# Mutational analysis of a minibinder against an Activator of Hsp90 ATPase homologue

The target was an Activator of Hsp90 ATPase homologue 1/2-like C-terminal domain-containing protein from Stappiaceae.

Target sequence: MTVQQSEREFLKSDPGQEPVIVEGLFRANPARVFRAFTEPNEVQSWFVPKSGGLVSVDIDLKVGGKWCFVIEKTQEKQIHFEGEYLAIDAPNRLEFSWRHVQEFADGTREATDTSQVAITFTEAGKATEVKLRHEAIKSEDARRGVGGGWNGCFRRLDEIVST

Starting binder sequence: MRSLEEIVEEMREEFDRLVEEYPEEGFDEIIERLRRYFRERGISERDIDRAVFRVFPFFNWEDDGDEFLREYRRRR

In silico complex, binder last:
């Protein structure tokens, strides 16, 4: 593993572009990389929000199954990402819907419009080419932020799977 | 009594002013100033949280708020 891989820019779309496109080449086979996206313990190791870690990860890995990554939880509020699996072709393809949610103890809920993530995992020698498209984010500003977020996540993913 | 929509709109305007006034500050510093602005005006932390979520809906995973801010400044 080299320092160059951990510094690699994974964001391929222009800032604010629809869709958001993130791509990377990871030194692991497709099954290993797919597991990093689909097993709760794995997700917790690389999908690290600003707060420093996920509170919990729930995954029901089947079409129509739901997933939920809780990024903050206090007595007054919870912040999480959530969605539903739309397509699963292990270890080569994963698609799911995506919402960012803030809930308060009194039941008040703020949520983004639903967007969609499509990921392919393609064998490239001893490595895997991962291509991620995050579509239907309506706000140009939100697309800038999401692009940056995925880029940072992929940097961490590289550290975890390519060690 | 101010509606959430009124707070959101004022937050967008104040964010623009803060970004211009503090060109060397990062996203977290600007957001903290933004939160203080509304707190000083009697807006509850809950309503501040709701407005921040509305204006910046993807930045809670936020390793890249500074990247957003960098691009925001470039376009301005």
């Amino acid at each position: 593993m080299t320092v160059q891989q951990s510094e690699r820019e994974f964001l391929k779309s222009d800032p604010g572009q629809e869709p958001v496109i993130v791509e990377g080449l990871f030194r692991a086979n497709p099954a290993r990389v797919f597991r990093a996206f689909t097993e709760p313990n794995e997700v917790q190791s690389w999908f690290v929000p600003k707060s420093g870690g996920l509170v919990s990860v729930d995954i029901d890995l089947k079409v129509g199954g739901k997933w939920c990554f809780v990024i903050e939880k206090t007595q007054e509020k919870q912040i999480h990402f959530e969605g539903e699996y739309l397509a699963i072709d292990a270890p080569n393809r994963l698609e799911f819907s995506w919402r960012h949610v803030q809930e308060f103890a009194d039941g008040t809920r703020e949520a983004t419009d639903t967007s969609q993530v499509a990921i392919t995992f393609t064998e490239a020698g001893k490595a895997t080419e991962v291509k991620l498209r995050h579509e239907a984010i309506k706000s140009e500003d939100a697309r800038r932020g999401v692009g940056g977020g995925w880029n940072g996540c992929f940097r961490r993913l590289d550290e975890i799977v390519s060690t | 009594m101010r509606s959430l929509e009124e707070i959101v709109e004022e937050m967008r305007e104040e964010f623009d002013r803060l970004v211009e006034e503090y060109p060397e500050e990062g996203f977290d510093e600007i957001i903290e100033r933004l939160r203080r602005y509304f707190r000083e005006r009697g807006i509850s932390e809950r309503d501040i949280d709701r407005a921040v979520f509305r204006v910046f809906p993807f930045f809670n995973w936020e390793d890249d708020g500074d990247e957003f801010l960098r691009e925001y400044r470039r376009r301005r």

All structures were predicted, and every binding outcome was computed from them rather than measured.

## 1. D49Y, F53S, R54Y and F58M

Together, these mutations were predicted to be severely damaging. In the starting binder, Asp49 formed a salt bridge with target Lys77, Phe53 lay across the target's strands around His100 and Glu110, and Phe58 met target Ala142. Removing a charge and two rings plausibly undermined the interface, but the variant could not be placed reliably enough to tell.

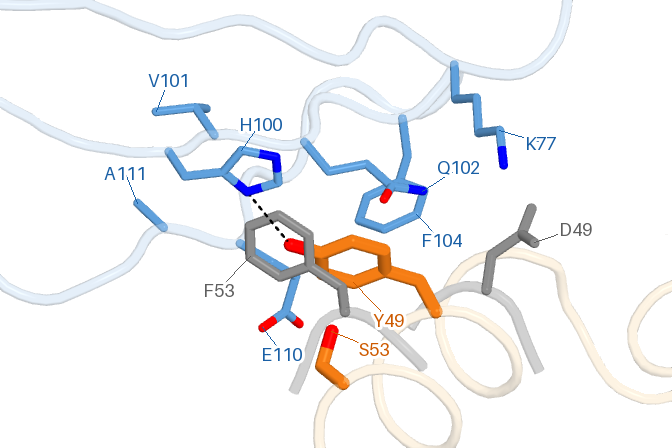
F53S and D49Y near target Lys77, His100, Gln102, Phe104 and Glu110, with old side chains gray, new ones orange and target residues blue. Each close-up shows one of several predicted models, with close polar atoms joined by dashes; some don't hold up in repeat predictions, and the text doesn't count them.

## 2. D49V and F68M

This variant scored below the starting design. Valine at position 49, in binder helix 3, still touched target Phe104 but lost the Lys77 salt bridge and a backbone hydrogen bond to Gln102. In helix 4, methionine gave up the ring's contact with target Asp141 and only grazed Arg144. Either loss could have contributed.

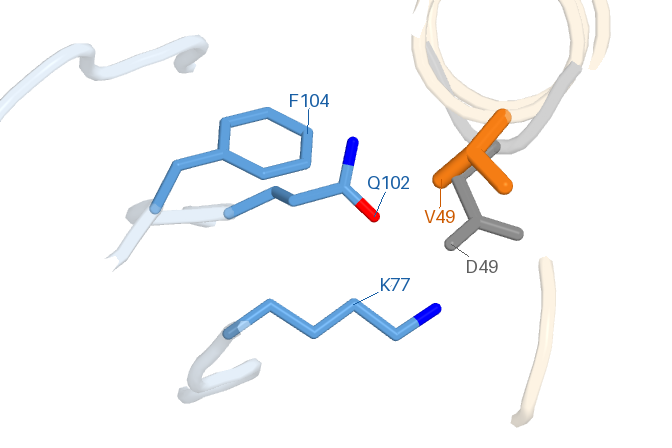
D49V beside target Lys77, Gln102 and Phe104.

## 3. R54L and N60D

The pair was predicted to be tolerated, with little net change. Binder Leu54 rested against target Glu110, which arginine had only brushed. In the following loop, Asp60 kept target Ile71, lost Ile79 and gained a main-chain hydrogen bond with Lys50. Neither mutation was retained.

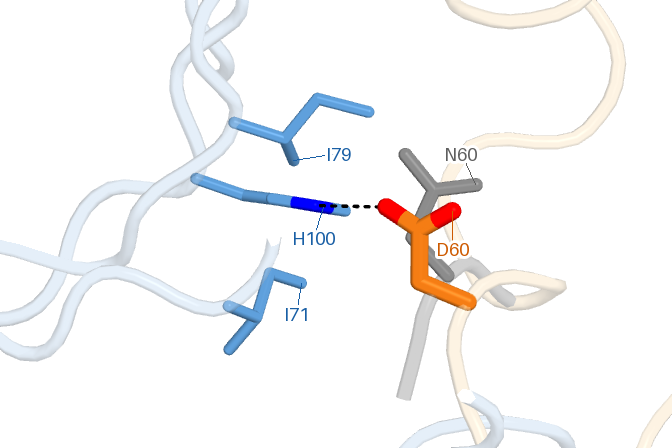
N60D with target Ile71, Ile79 and His100.

## 4. W61V and E71L

The predicted effect was neutral. Binder Trp61 had occupied a hydrophobic pocket formed by target Phe47, Phe81, Trp98, Val146, Gly149 and Trp150, whereas valine made no consistent contact. Leu71 kept target Pro15 but lost Arg144. The contacts did not explain why such losses cost so little, and the starting design was kept.

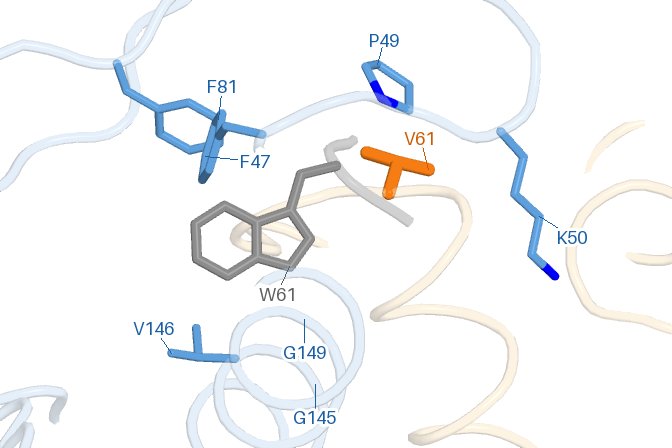
W61V among target Phe47, Phe81, Val146 and Gly149.

## 5. F53M and R75Y

These mutations were predicted to weaken binding. Binder Met53 reached the same target residues as phenylalanine, although a flexible chain may cover a sheet less well than a flat ring. Tyr75 removed a positive charge near target Arg144 but also lost most of that contact. Their effects could not be separated.

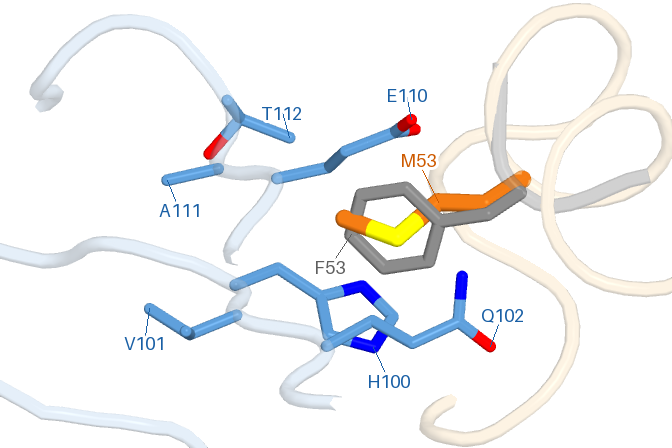
F53M over target His100, Val101, Gln102, Glu110 and Ala111.

## 6. D49T

On its own, D49T was predicted to be damaging. Threonine lost the salt bridge to target Lys77 and the backbone hydrogen bond to Gln102, and merely skimmed those residues and Phe104. A small polar group was apparently no substitute for the carboxylate.

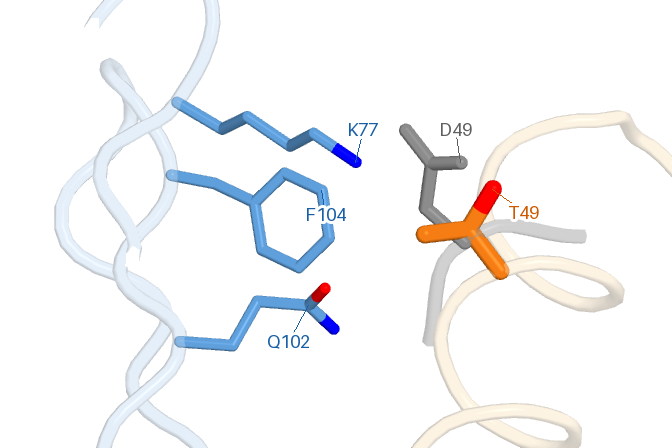
D49T next to target Lys77, Gln102 and Phe104.

## 7. W61F

This single mutation was predicted to strengthen binding, and the variant became the working design. Binder Phe61 lay against target Phe47, Val48, Pro49 and Cys153, while binder Phe59 moved into the pocket that tryptophan had occupied. The smaller ring may have let the loop engage two aromatic side chains at once.

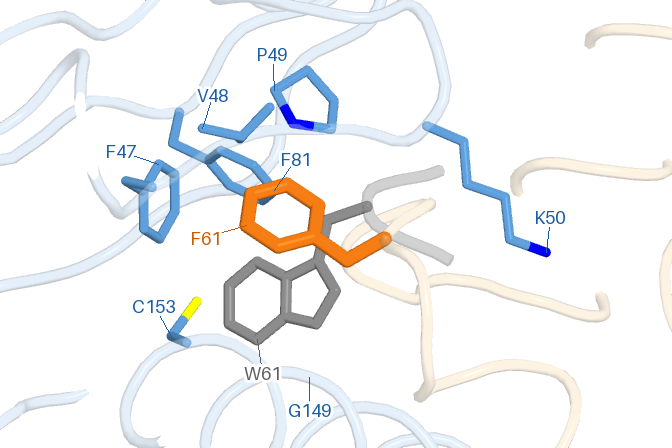
W61F with target Phe47, Val48, Pro49 and Cys153.

## 8. F59Y, N60R, E62V and F68W

The variant scored above the working design and replaced it. The binder loop rearranged: Tyr59 lay outside the pocket, just reaching target Lys50, and Phe61 moved in. Arg60 exchanged a main-chain hydrogen bond to target Lys50 for contacts with Ile71 and His100 and a salt bridge with Glu72. Val62 met target Gly145, and Trp68 added a hydrogen bond to the backbone of target Asp141. No single mutation could be credited.

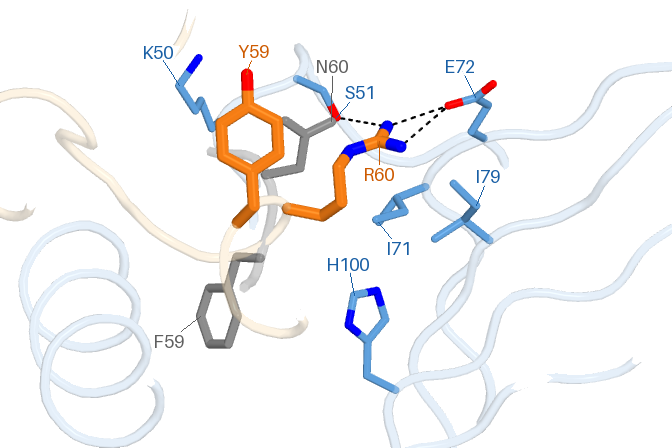
F59Y and N60R near target Lys50, Ile71, Glu72 and His100, with the old binder laid onto the new pose.

## 9. F61L

The predicted effect of F61L was negative. Leucine retained target Phe47, Phe81, Val146 and Gly149 but no longer reached Trp98, Trp150 or Cys153, and binder Val62 lost target Gly145. In this arrangement, the aromatic-lined pocket seemed better filled by a ring than by a shorter, branched chain.

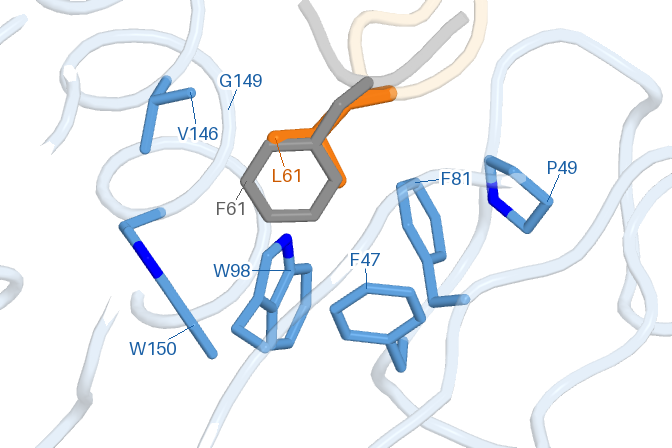
F61L amid target Phe47, Phe81, Trp98, Val146 and Trp150.

## 10. P57L

P57L was predicted to weaken binding. Leucine preserved the backbone hydrogen bond to target His100 and added contact with Thr112, but binder Phe53 lost target Ala111 and binder Phe61 lost target Cys153. Proline's rigidity at the start of the loop may have helped position both rings.

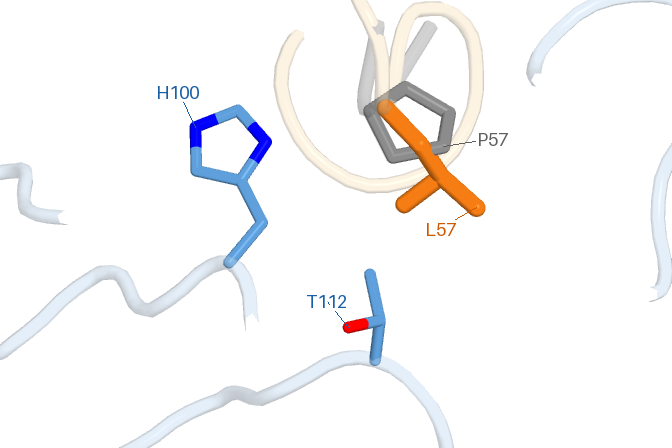
P57L beside target His100 and Thr112.

## 11. R46Q and F58W

These mutations scored level with the working design and were not adopted. Binder Gln46 stayed against target Phe104, replaced the Asp106 salt bridge with a hydrogen bond and lost the bond to Thr108. Trp58 covered target Asp141, Ala142 and Gly145 just as phenylalanine had, so the larger ring found no new partners.

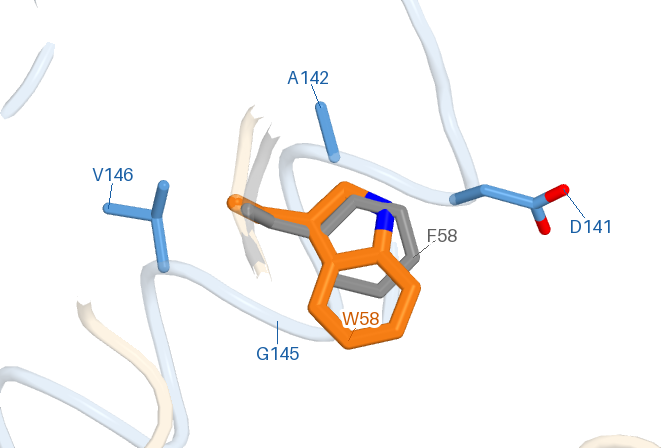
F58W against target Asp141, Ala142, Gly145 and Val146.

## 12. L4F, V62I, E67F and R74K

This combination was predicted to be damaging. Binder Phe4 and Lys74 made no lasting target contacts, and Ile62 met target Gly145 as valine had. Phe67 touched target Glu7 and Arg8 but gave up the Arg8 salt bridge, while binder Glu71 lost its bridge to target Arg144. Lost charge pairing along helix 4 was a plausible cause, though it was not isolated.

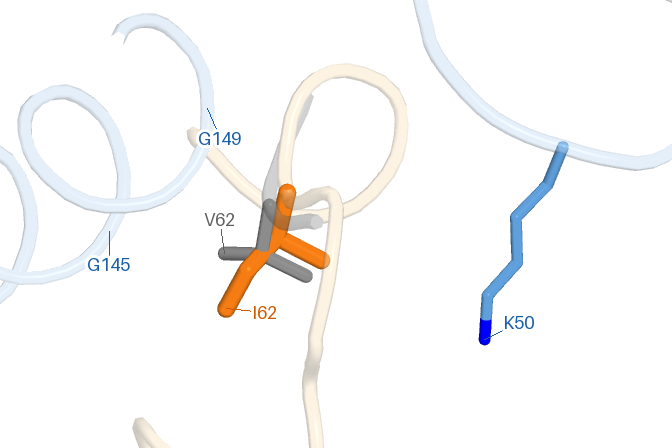
V62I near target Lys50, Gly145 and Gly149.

## 13. D49N and F61Y

The variant scored below the working design. Binder Asn49 kept a hydrogen bond to target Lys77 but could not pair with its charge. Tyr61 retained target Phe81, Trp98 and Val146 while losing Phe47, Gly149, Trp150 and Cys153, perhaps because its hydroxyl suited the nonpolar pocket poorly. Binder Asp63 also lost a salt bridge with target Arg155.

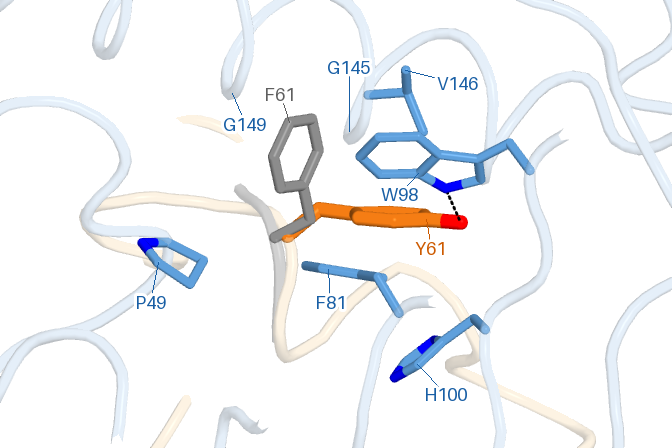
F61Y with target Phe81, Trp98, Val146 and Gly149.

## 14. F58W and R60D

The pair was predicted to be tolerated, and the working design stood. Binder Trp58 again matched the contacts of phenylalanine. Asp60 lost the salt bridge to target Glu72 but stayed against Ile71 and hydrogen-bonded to His100, suggesting that a positive charge was not essential here.

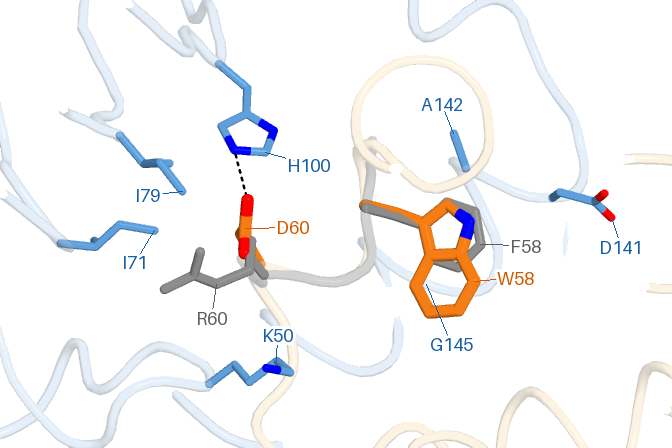
R60D and F58W near target Ile71, His100, Asp141, Ala142 and Gly145.

## 15. R60S and W68F

Here the predicted effect was negative. Binder Ser60 hydrogen-bonded to target His100 but lost both Glu72 and Ile71. Phe68 remained against target Asp141 and Arg144 without tryptophan's hydrogen bond. Since Asp60 had been tolerated without the Glu72 bridge, the lost Ile71 contact or the missing indole bond seemed a likelier explanation.

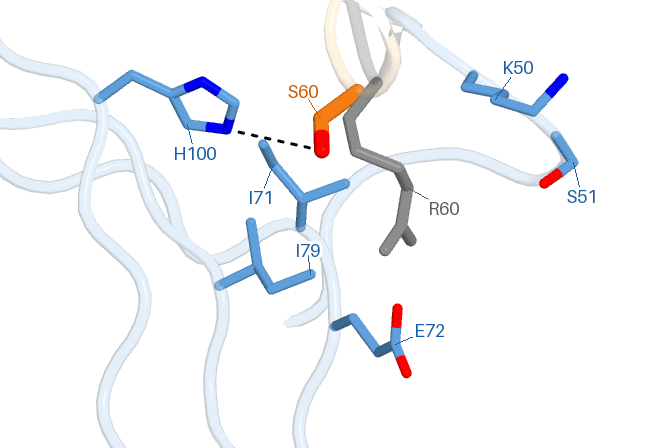
R60S with target Ile71, Glu72 and His100.

## 16. R46Q and G65P

These mutations were predicted to be advantageous and entered the working design. Binder Gln46 traded arginine's salt bridge for a hydrogen bond to target Asp106, this time keeping the bond to Thr108. Pro65 made only a glancing contact with target Lys50, but replacing glycine may have stiffened the start of helix 4. R46Q had brought no gain alongside F58W, which hinted at a role for proline, although neither mutation was tested alone.

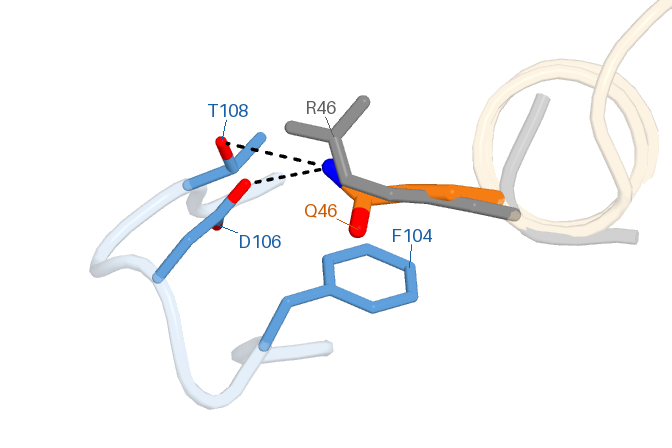
R46Q beside target Phe104, Asp106 and Thr108.

## The resulting design and the target's preferences

The best design carried R46Q, F59Y, N60R, W61F, E62V, G65P and F68W. It scored far above the starting design, with a confidently predicted interface.

Final binder sequence: MRSLEEIVEEMREEFDRLVEEYPEEGFDEIIERLRRYFRERGISEQDIDRAVFRVFPFYRFVDDPDEWLREYRRRR

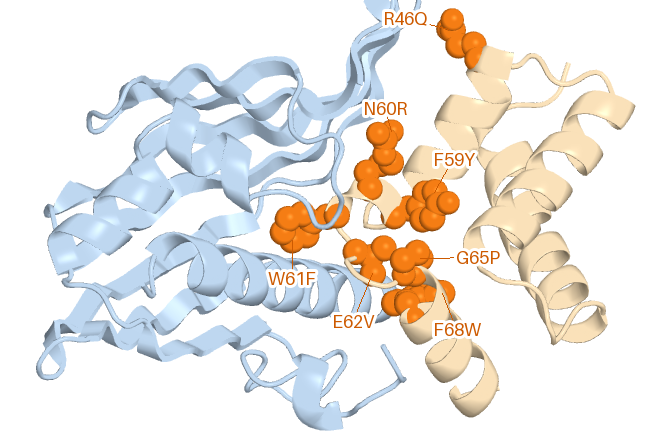
The whole final complex, with the target pale blue, the binder pale orange and side chains that differ from the start as orange spheres.

Along the target's strands, the predictions favored aspartate at binder position 49, paired with target Lys77, and phenylalanine at 53, over His100 to Gln102. Every variant that altered either scored lower, although only D49T was tested alone. Binder Gln46 supplied hydrogen bonds to target Asp106 and Thr108, while Arg50 and Arg54 paired with target Glu110.

In the binder loop, the predictions favored proline at 57 and phenylalanine at 61, seated in the pocket around target Phe47, Phe81, Trp98 and Trp150. Position 58 accepted phenylalanine or tryptophan, and position 60 accepted arginine or aspartate, both of which reached target Ile71.

In and around helix 4, the favored design combined Pro65, Trp68 against target Asp141 and Arg144, and acidic residues at 63, 67 and 71 facing the target's arginines, although these features were not tested individually. The predictions argued against neutralizing position 49, placing leucine at 57 or 61 and, less certainly, introducing tyrosine at 61 or removing the charge at 67.